# A nanobody against an archaeal alanyl-tRNA synthetase family protein

The starting design was a 113-residue nanobody set against helices, strands and loops of its target, an archaeal protein containing an alanyl-transfer RNA synthetase family domain. All structures and outcomes here were computed rather than measured.

Target sequence: MVTFALTKKLYWEKPYSQDFTAKIVGSDGTRVELDQTLFYPRGGGVSCDTGVLGDMKVEETSKDGDRILHTLESPPNFAVGQSVTGKIDWDRRHRLMRMHTAGHVLSALFYSGAKCLITGNQIDVDRSRMDFSLEVFDRSQIEDFVKEANKLITNDAPVKSYFLDRSEALKIPEMVKLAEAAPPVEAQLRIVEIAGIDRQADGGLHVAHLKEIGRIELLKLENKGKTNRRLYYHVTNA

Starting nanobody: QVQLQESGGGLVQPGGSLRLSCAASGTISSFNVMGWYRQAPGKERELVASIGLNDFAIYAESVEGRFTISRDNVKNTLYLQMNSLKPEDTAMYYCRDFFSGSWGQGTQVTVSS

Structure prediction before any mutation:
């Protein structure tokens, strides 16, 4: 099968790199496409990267189908075919990675401890949220899940990522149960495994070691309905 | 508090096999994530394998395909089956409970021709 050239996703191959070079392959107004990029686009509930391309600020990174669009502060001063240097805002990126992996650790414990699935999330720099359904609202149980998550983090339980063909990924029982939403459409799926307790398809970025998360702090619990609960959290240094 | 005791180490020739055991006692987390680490002389302790509640296992790249982690939840015993042993597998092997952070005393594995 012949595949057409897509933007190479450097953020999956080199998630700890902070700068890169690339060629401009498309330009429309303030939006630019590259042959490769470190800029992670908004997706899966996770906020996008910001940073610079050359001397121009990247305010937003997004996807349109298979295209990765870099929205600049103003129309670019560089042309299609030109090479540029990009730099992501690393403090923002690393904090999003910490928040995202923290959410996965919590999700695994909610499922393991209460068979409770997370029904929505939003991963941001300052705070993140998780939506879940739990028939009986029990604040102390939720607080205990946070304590247990922090034990796994403190003890630096392992994290691993790799790629599988879609057909192979769908044979994984955890993937079948979590695919109750829309099934993945990509030919290859990125798999993230945490501590032998969580394995799911996830295009987002994660820390390489759980101890990088620091510590999860529960900020707020909301009871938005009988079976519609929400928590807010952030991460601090250990 | 969790207490861990390893056994099953010893001297073996390259290509040989050993099975390590780790008996766990005390208050074990219902989430129950455990693993094996090893430490060679002059090196830092490194993860070899871990296993979670649903018996899903993660292995270090250096041992994948050769080692198998398993456990018996009735006996509260963790196992590491080590096949095709190499001299570089020589180390003190430690059992760990990830929720308490407890370590066992270790059991020596020596692979020498």
């Amino acid at each position: 099968m012949v595949t057409f050239a897509l933007t190479k996703k450097l953020y999956w191959e080199k998630p700890y790199s902070q700068d890169f070079t690339a060629k401009i392959v498309g330009s429309d107004g303030t939006r630019v496409e590259l042959d490769q990029t470190l800029f992670y686009p908004r997706g899966g509930g996770v906020s996008c990267d910001t940073g610079v391309l050359g001397d121009m600020k990247v305010e937003e990174t997004s996807k349109d189908g298979d295209r990765i669009l870099h929205t600049l502060e103003s129309p670019p001063n560089f042309a299609v075919g030109q090479s540029v240097t990009g730099k992501i805002d690393w403090d923002r990126r690393h904090r999003l990675m910490r928040m995202h992996t923290a959410g996965h650790v919590l999700s695994a414990l909610f499922y393991s401890g209460a068979k409770c699935l997370i029904t929505g999330n939003q991963i941001d720099v300052d705070r993140s949220r998780m939506d879940f359904s739990l028939e009986v609202f029990d604040r102390s149980q939720i607080e205990d899940f946070v304590k247990e998550a922090n034990k796994l983090i403190t003890n630096d339980a392992p994290v691993k990522s790799y790629f599988l063909d879609r057909s192979e990924a769908l044979k994984i029982p955890e993937m079948v149960k979590l695919a109750e939403a829309a099934p993945p459409v990509e030919a290859q799926l990125r798999i993230v495994e945490i501590a032998g307790i969580d394995r799911q398809a996830d295009g987002g970025l994660h820390v390489a070691h759980l101890k990088e998360i620091g510590r999860i702090e529960l900020l707020k619990l909301e009871n938005k309905g009988k079976t519609n609960r929400r928590l807010y959290y952030h991460v601090t240094n250990a | 508090q969790v207490q861990l005791q390893e056994s099953g180490g010893g001297l073996v020739q390259p290509g040989g096999s050993l099975r390590l055991s780790c008996a766990a006692s005390g208050t074990i987390s219902s989430f129950n994530v455990m693993g094996w680490y090893r430490q060679a002389p002059g090196k830092e302790r490194e993860l070899v394998a871990s296993i979670g509640l649903n018996d899903f296992a993660i292995y270090a790249e250096s041992v994948e395909g050769r080692f198998t982690i398993s456990r018996d939840n009735v006996k509260n015993t963790l196992y590491l089956q080590m096949n095709s042993l190499k001299p570089e597998d020589t180390a003190m092997y430690y059992c760990r409970d990830f929720f308490s952070g407890s370590w066992g005393q270790g059991t020596q594995v020596t692979v020498s021709s």

Numbering runs sequentially along each chain, without an antibody scheme. The binder's Phe31 (CDR1) and Phe99 (CDR3) lay against the target's helices, while its Arg96 and Phe98 hydrogen-bonded to target Asn155. In CDR2, Phe56 and Ile58 rested along the target's Glu193–Arg199 stretch. Each design was made from the best so far, called the baseline, and all substitutions were in the binder.

## CDR3 beside target Asn155

In the model, Phe98→Asp appeared to leave the nanobody far worse at binding. Phe98 had touched target Ala157 and Pro158 while its backbone bonded to Asn155. The variant could not be placed reliably, perhaps because a carboxylate suits that nonpolar patch poorly.

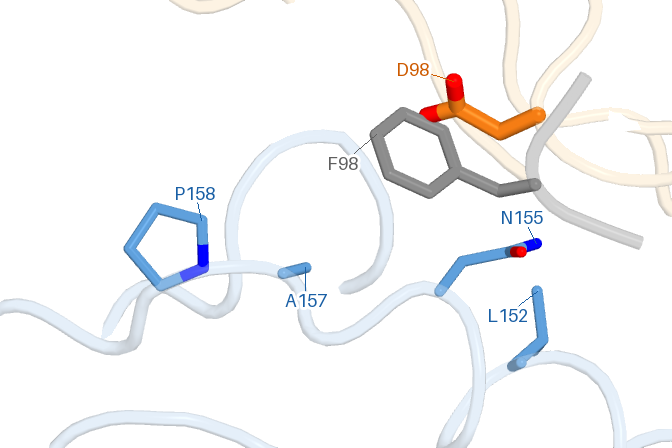
Phe98→Asp, with the old side chain gray, the new one orange, and target Leu152, Asn155, Ala157 and Pro158 blue. These views use one predicted model apiece and draw its polar contacts as dashes; the text counts only contacts that most of the models share.

Given Ser29→Asn/Phe98→His, the design was expected to fall far short of the baseline. Ser29 had only grazed target Glu148, making the loss of Phe98 the likelier cause, but the pose was uncertain and neither substitution was tested alone.

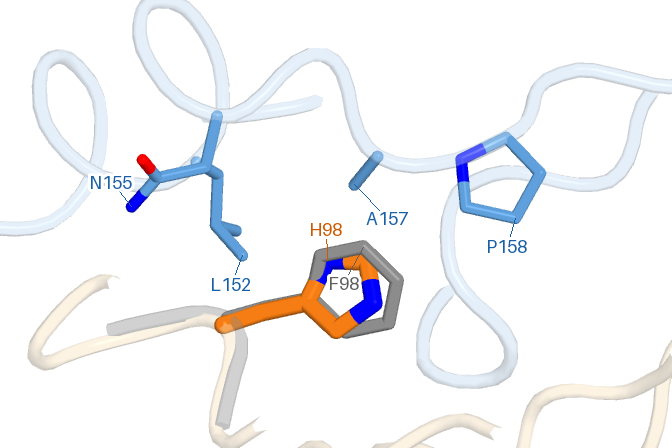
Phe98→His, overlaid on the baseline pose near target Asn155, Ala157 and Pro158.

## CDR2 and CDR3 along the strands and helices

For Ile58→Thr, the computed verdict was strongly beneficial, and it became the baseline. Threonine kept isoleucine's contacts with target Glu193 and Ala195 but left Lys160. Binder Ser50 gained a hydrogen bond to the backbone of target Gly196, and binder Ser29 one to target Glu148. A smaller, more polar side chain may have let CDR2 settle closer.

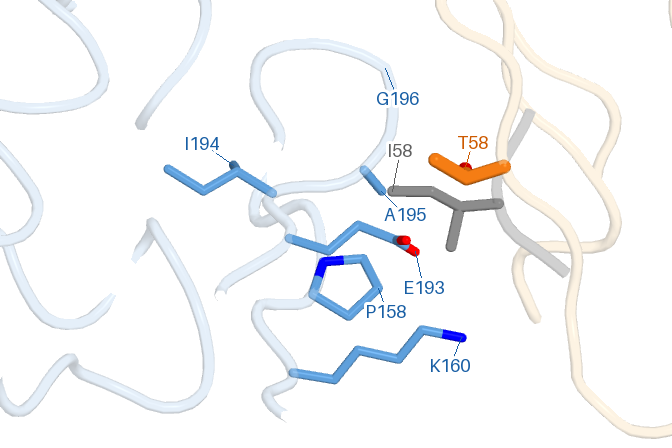
Ile58→Thr beside target Lys160, Glu193, Ala195 and Gly196.

Introducing Asn54→Leu/Phe99→Asn lowered predicted affinity. Leu54 touched target Ser112 as well as Tyr111, but Asn99 exchanged the ring's packing against target Glu148, Lys151 and Leu152 for a hydrogen bond to Glu148. That may have been a poor trade, though the two effects were not separated.

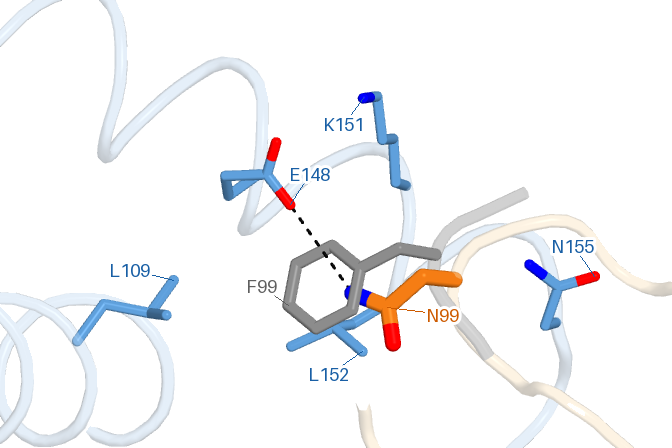
Phe99→Asn beside target Glu148, Lys151 and Leu152.

The Phe56→Met/Thr58→Ser design performed better than the baseline in the model and replaced it. Met56 gave up target Gly196 and Ile197 and reached Glu174, while Ser58 hydrogen-bonded to target Glu193 and the Gly196 backbone. The backbones of binder Ala57 and Tyr59 also bonded to target Arg199 and Lys160, respectively. This polar network plausibly explained the pair's gain.

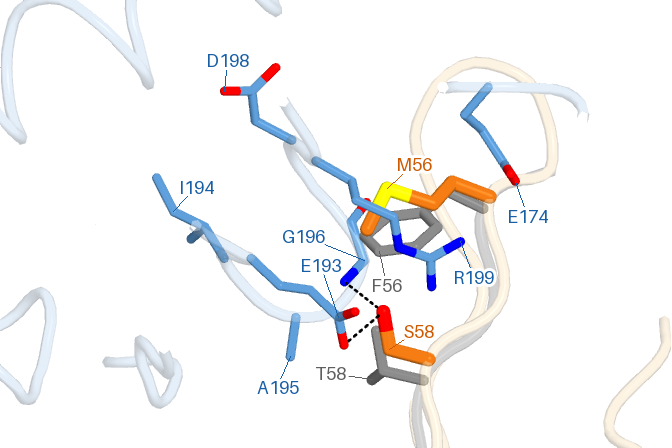
Phe56→Met/Thr58→Ser among target Glu174, Glu193, Gly196 and Arg199.

Per the model, Met56→Leu/Ala57→Ile probably boosted affinity, and both were carried forward. Leu56 left target Glu174 and Glu193 to lie along Gly196, Ile197, Asp198 and Arg199. Ile57 merely brushed Arg199, losing alanine's backbone hydrogen bond. Leucine may have fitted this stretch more snugly, but the credit belonged to the pair.

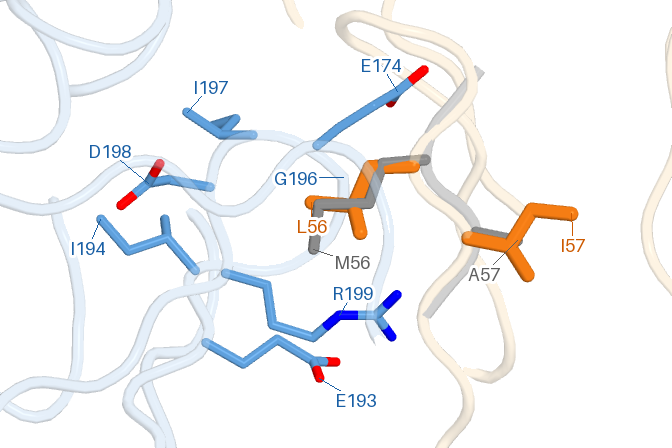
Met56→Leu/Ala57→Ile beside target Gly196, Ile197, Asp198 and Arg199.

Phe98→Met appeared to leave modelled binding no better or worse, so Phe98 stayed. Methionine kept the backbone bond to target Asn155 but lost contact with Ala157, while binder Val33 regained target Leu152. Set against the aspartate result, this suggested that nonpolar character mattered more than the ring.

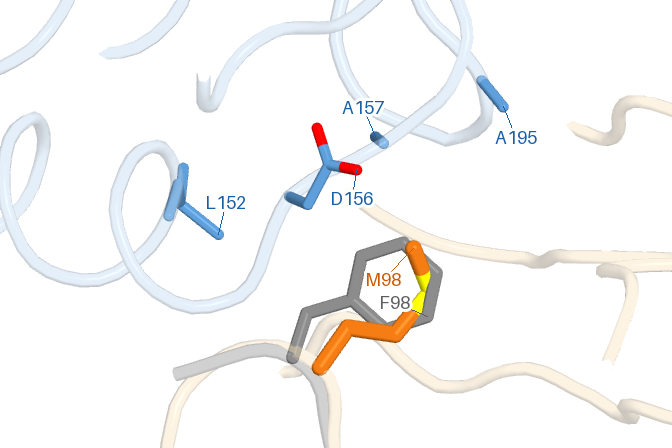
Phe98→Met near target Leu152, Asp156 and Ala157.

## The helical face and the target's Gly196–Arg199 stretch

With Phe31→Thr/Leu53→Val, binding was expected to fall well below the baseline. Phe31 had covered target Leu109, Ser112, Gly113, Phe145 and Glu148, whereas threonine bonded to Glu148 and touched Leu152. Val53 kept leucine's backbone bond to target Gly196 and its contact with Ile197, but no longer reached Ala108, Leu109 or Ser112. Together, the shorter side chains probably left the helical face poorly covered.

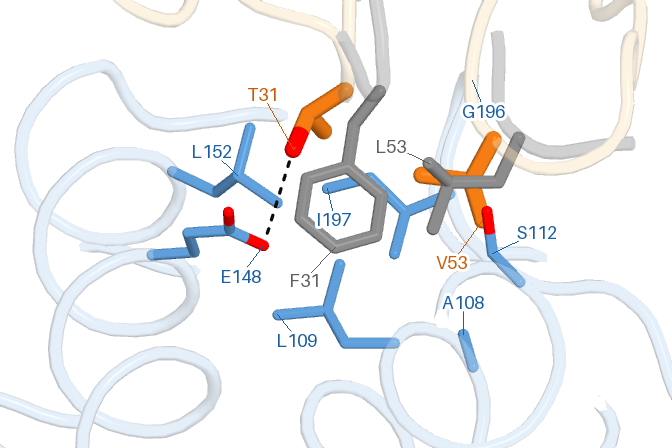
Phe31→Thr/Leu53→Val facing target Ala108, Leu109, Ser112, Glu148 and Ile197.

The computed verdict on Leu56→Lys was strongly detrimental. Of leucine's contacts along target Gly196–Arg199, lysine retained only Arg199. Lost packing and a positive charge beside arginine could both have contributed.

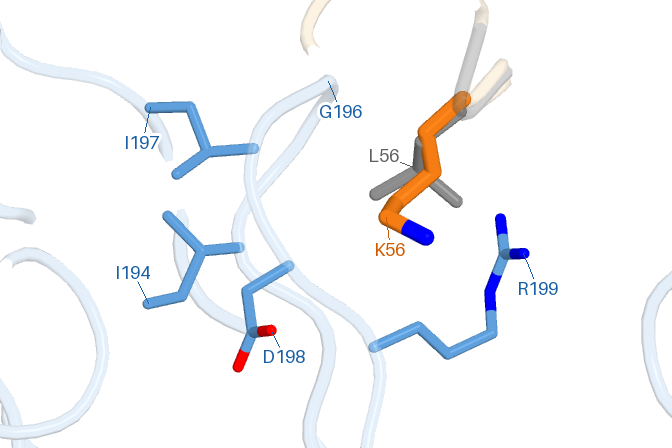
Leu56→Lys beside target Gly196, Ile197, Asp198 and Arg199.

Introducing Asn54→Val kept predicted affinity about the same, and the baseline stood. Valine still rested on target Tyr111 and Ser112 but could not make asparagine's hydrogen bond to Lys115. That bond was apparently dispensable, or was offset as binder Leu56 reached target Glu174.

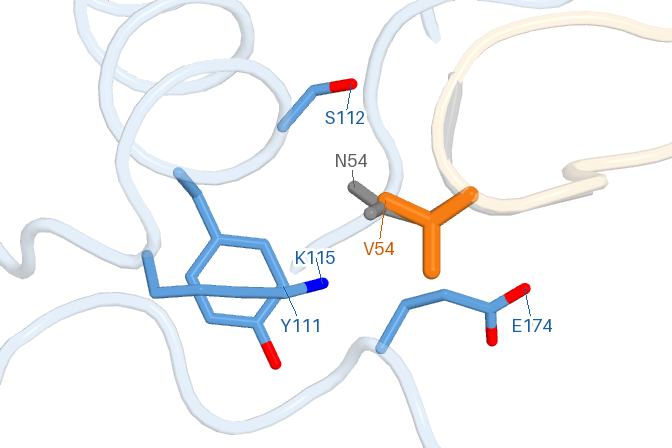
Asn54→Val beside target Tyr111, Ser112 and Lys115.

The Leu53→Thr/Phe99→Lys design performed far worse than the baseline in the model. Leu53 had bridged the target's Ala108–Ser112 helix and Ile197, and Phe99 had lain on target Glu148, Lys151 and Leu152. Polar replacements may have weakened both patches, but no dependable pose emerged to show how.

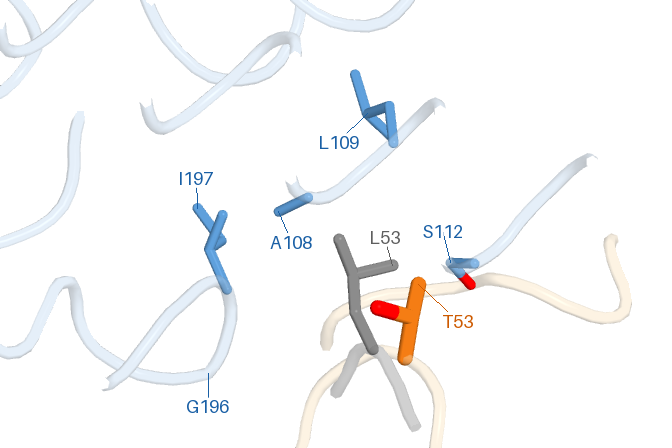
Leu53→Thr, overlaid on the baseline pose near target Ala108, Leu109, Ser112 and Ile197.

According to the model, Leu56→Tyr probably lowered affinity sharply. Tyrosine kept leucine's contacts, added target Ala195 and hydrogen-bonded to target Glu193, while binder Ser58 lost its own bond to that glutamate. The larger ring may have disturbed the neighbouring network, so touching more of the target brought no advantage.

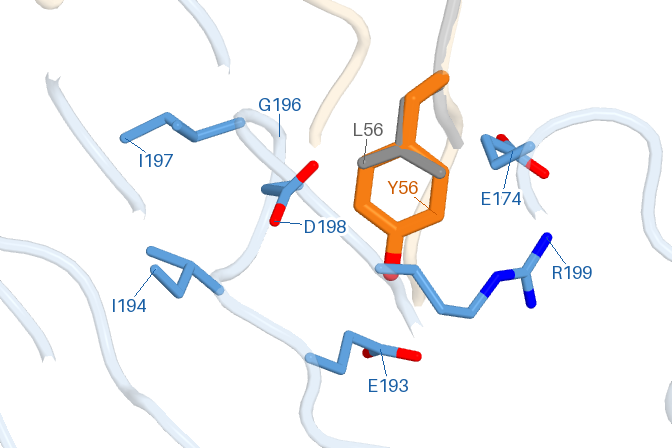
Leu56→Tyr among target Glu193, Gly196, Ile197 and Arg199.

Given Leu53→Arg/Leu56→Glu, the design was expected to bind far less well than the baseline. Both leucines had packed against target Ile197 and its surroundings, and the variant had no reliable placement. Burying charges is costly, and Glu56 may also have been repelled by target Asp198.

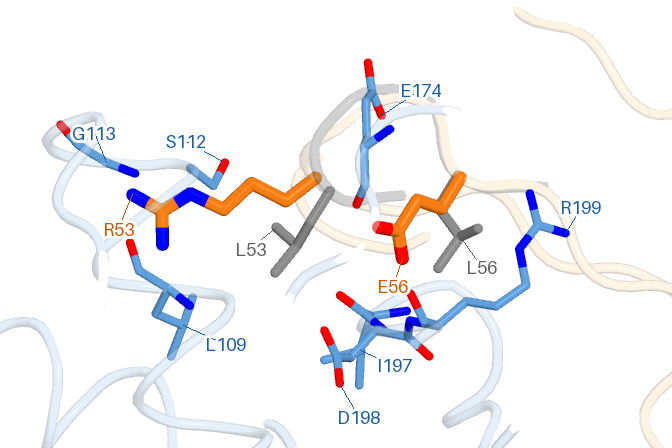
Leu53→Arg/Leu56→Glu, overlaid on the baseline pose near target Leu109, Ile197, Asp198 and Arg199.

Asn54→His was predicted to be strongly detrimental. Histidine stayed on target Tyr111 and Ser112 and lost the Lys115 bond, but valine had done the same without penalty. Binder Phe99 also lost its backbone bond to target Asn155, hinting that the ring shifted the nanobody, though the local contacts did not explain the drop.

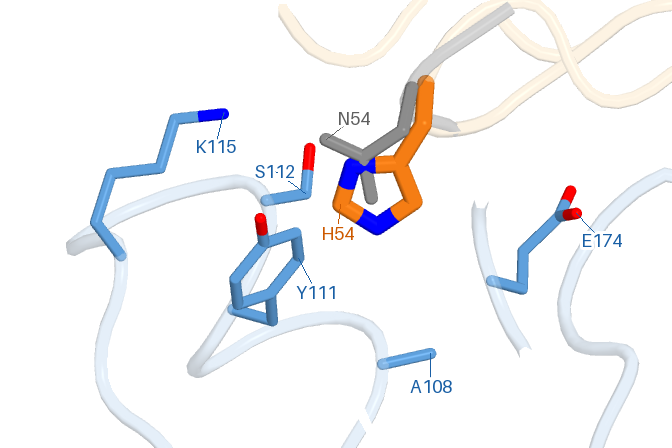
Asn54→His near target Ala108, Tyr111, Ser112 and Lys115.

Introducing Asn54→His/Gly101→Asp greatly lowered predicted affinity. His54 again lacked the bond to target Lys115, and Asp101 made no lasting contact where glycine had skimmed target Asn155. Binder Arg96 and Phe98 both lost hydrogen bonds to Asn155. Since histidine alone had been very costly, aspartate's share was unclear.

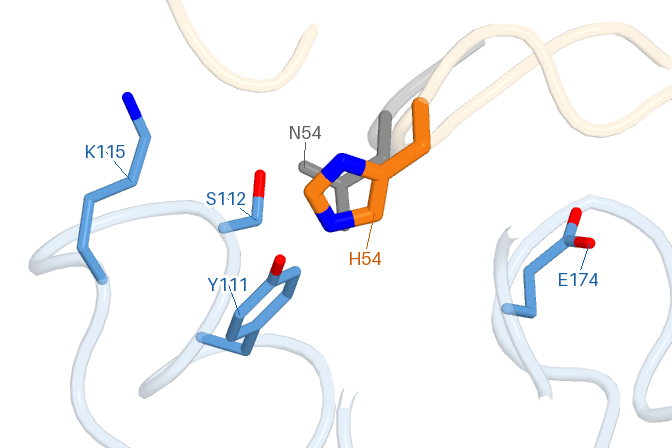
Asn54→His beside target Tyr111, Ser112, Lys115 and Glu174.

Per the model, Phe31→Leu/Leu56→Trp probably reduced affinity by a wide margin. Leu31 scarcely reached target Leu109, Ser112 and Gly113, which phenylalanine had covered. Trp56 spread across target Glu193–Arg199, but binder Ser58 lost its bond to the target's Gly196 backbone. Either an underfilled helical patch or crowding in CDR2 could have been responsible.

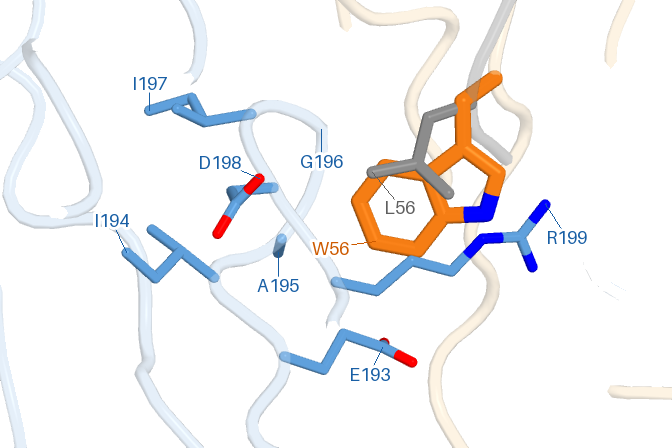
Leu56→Trp along the target stretch from Glu193 to Arg199.

## The interface as a whole

The best design carried Phe56→Leu/Ala57→Ile/Ile58→Ser relative to the start. It was predicted to bind far better than the starting nanobody, with a confidently modelled interface.

Final nanobody: QVQLQESGGGLVQPGGSLRLSCAASGTISSFNVMGWYRQAPGKERELVASIGLNDLISYAESVEGRFTISRDNVKNTLYLQMNSLKPEDTAMYYCRDFFSGSWGQGTQVTVSS

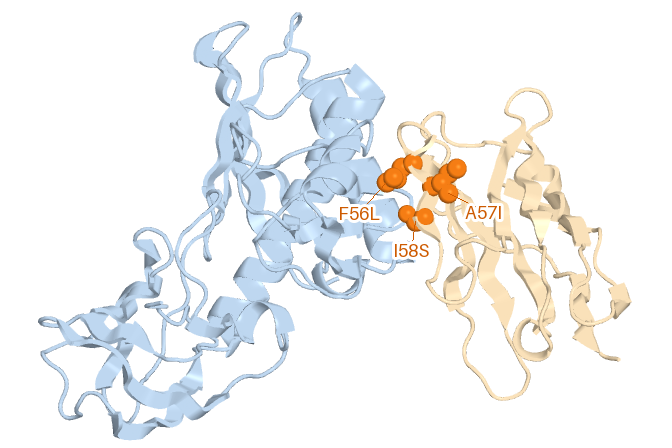
The final complex, with the target pale blue, the binder pale orange and the side chains that differ from the start as orange spheres.

The predictions favored substantial nonpolar side chains against the target's helices, supplied by binder Phe31, Leu53 and Phe99, although these were only ever changed in pairs of substitutions. Along target Glu193–Arg199, they favored leucine at binder position 56 and a small hydroxyl-bearing residue at 58, with binder Ser50, Leu53 and Ser58 all bonding to the backbone of target Gly196. Binder position 98 accepted phenylalanine or methionine within a CDR3 hydrogen-bonded to target Asn155, and position 54 accepted asparagine or valine.

The predictions disfavored aspartate at binder position 98, lysine or tyrosine at 56, histidine at 54, and designs that shrank or charged the nonpolar anchors. Extra contacts at position 56 were not favored when they came at the expense of Ser58's hydrogen bonds.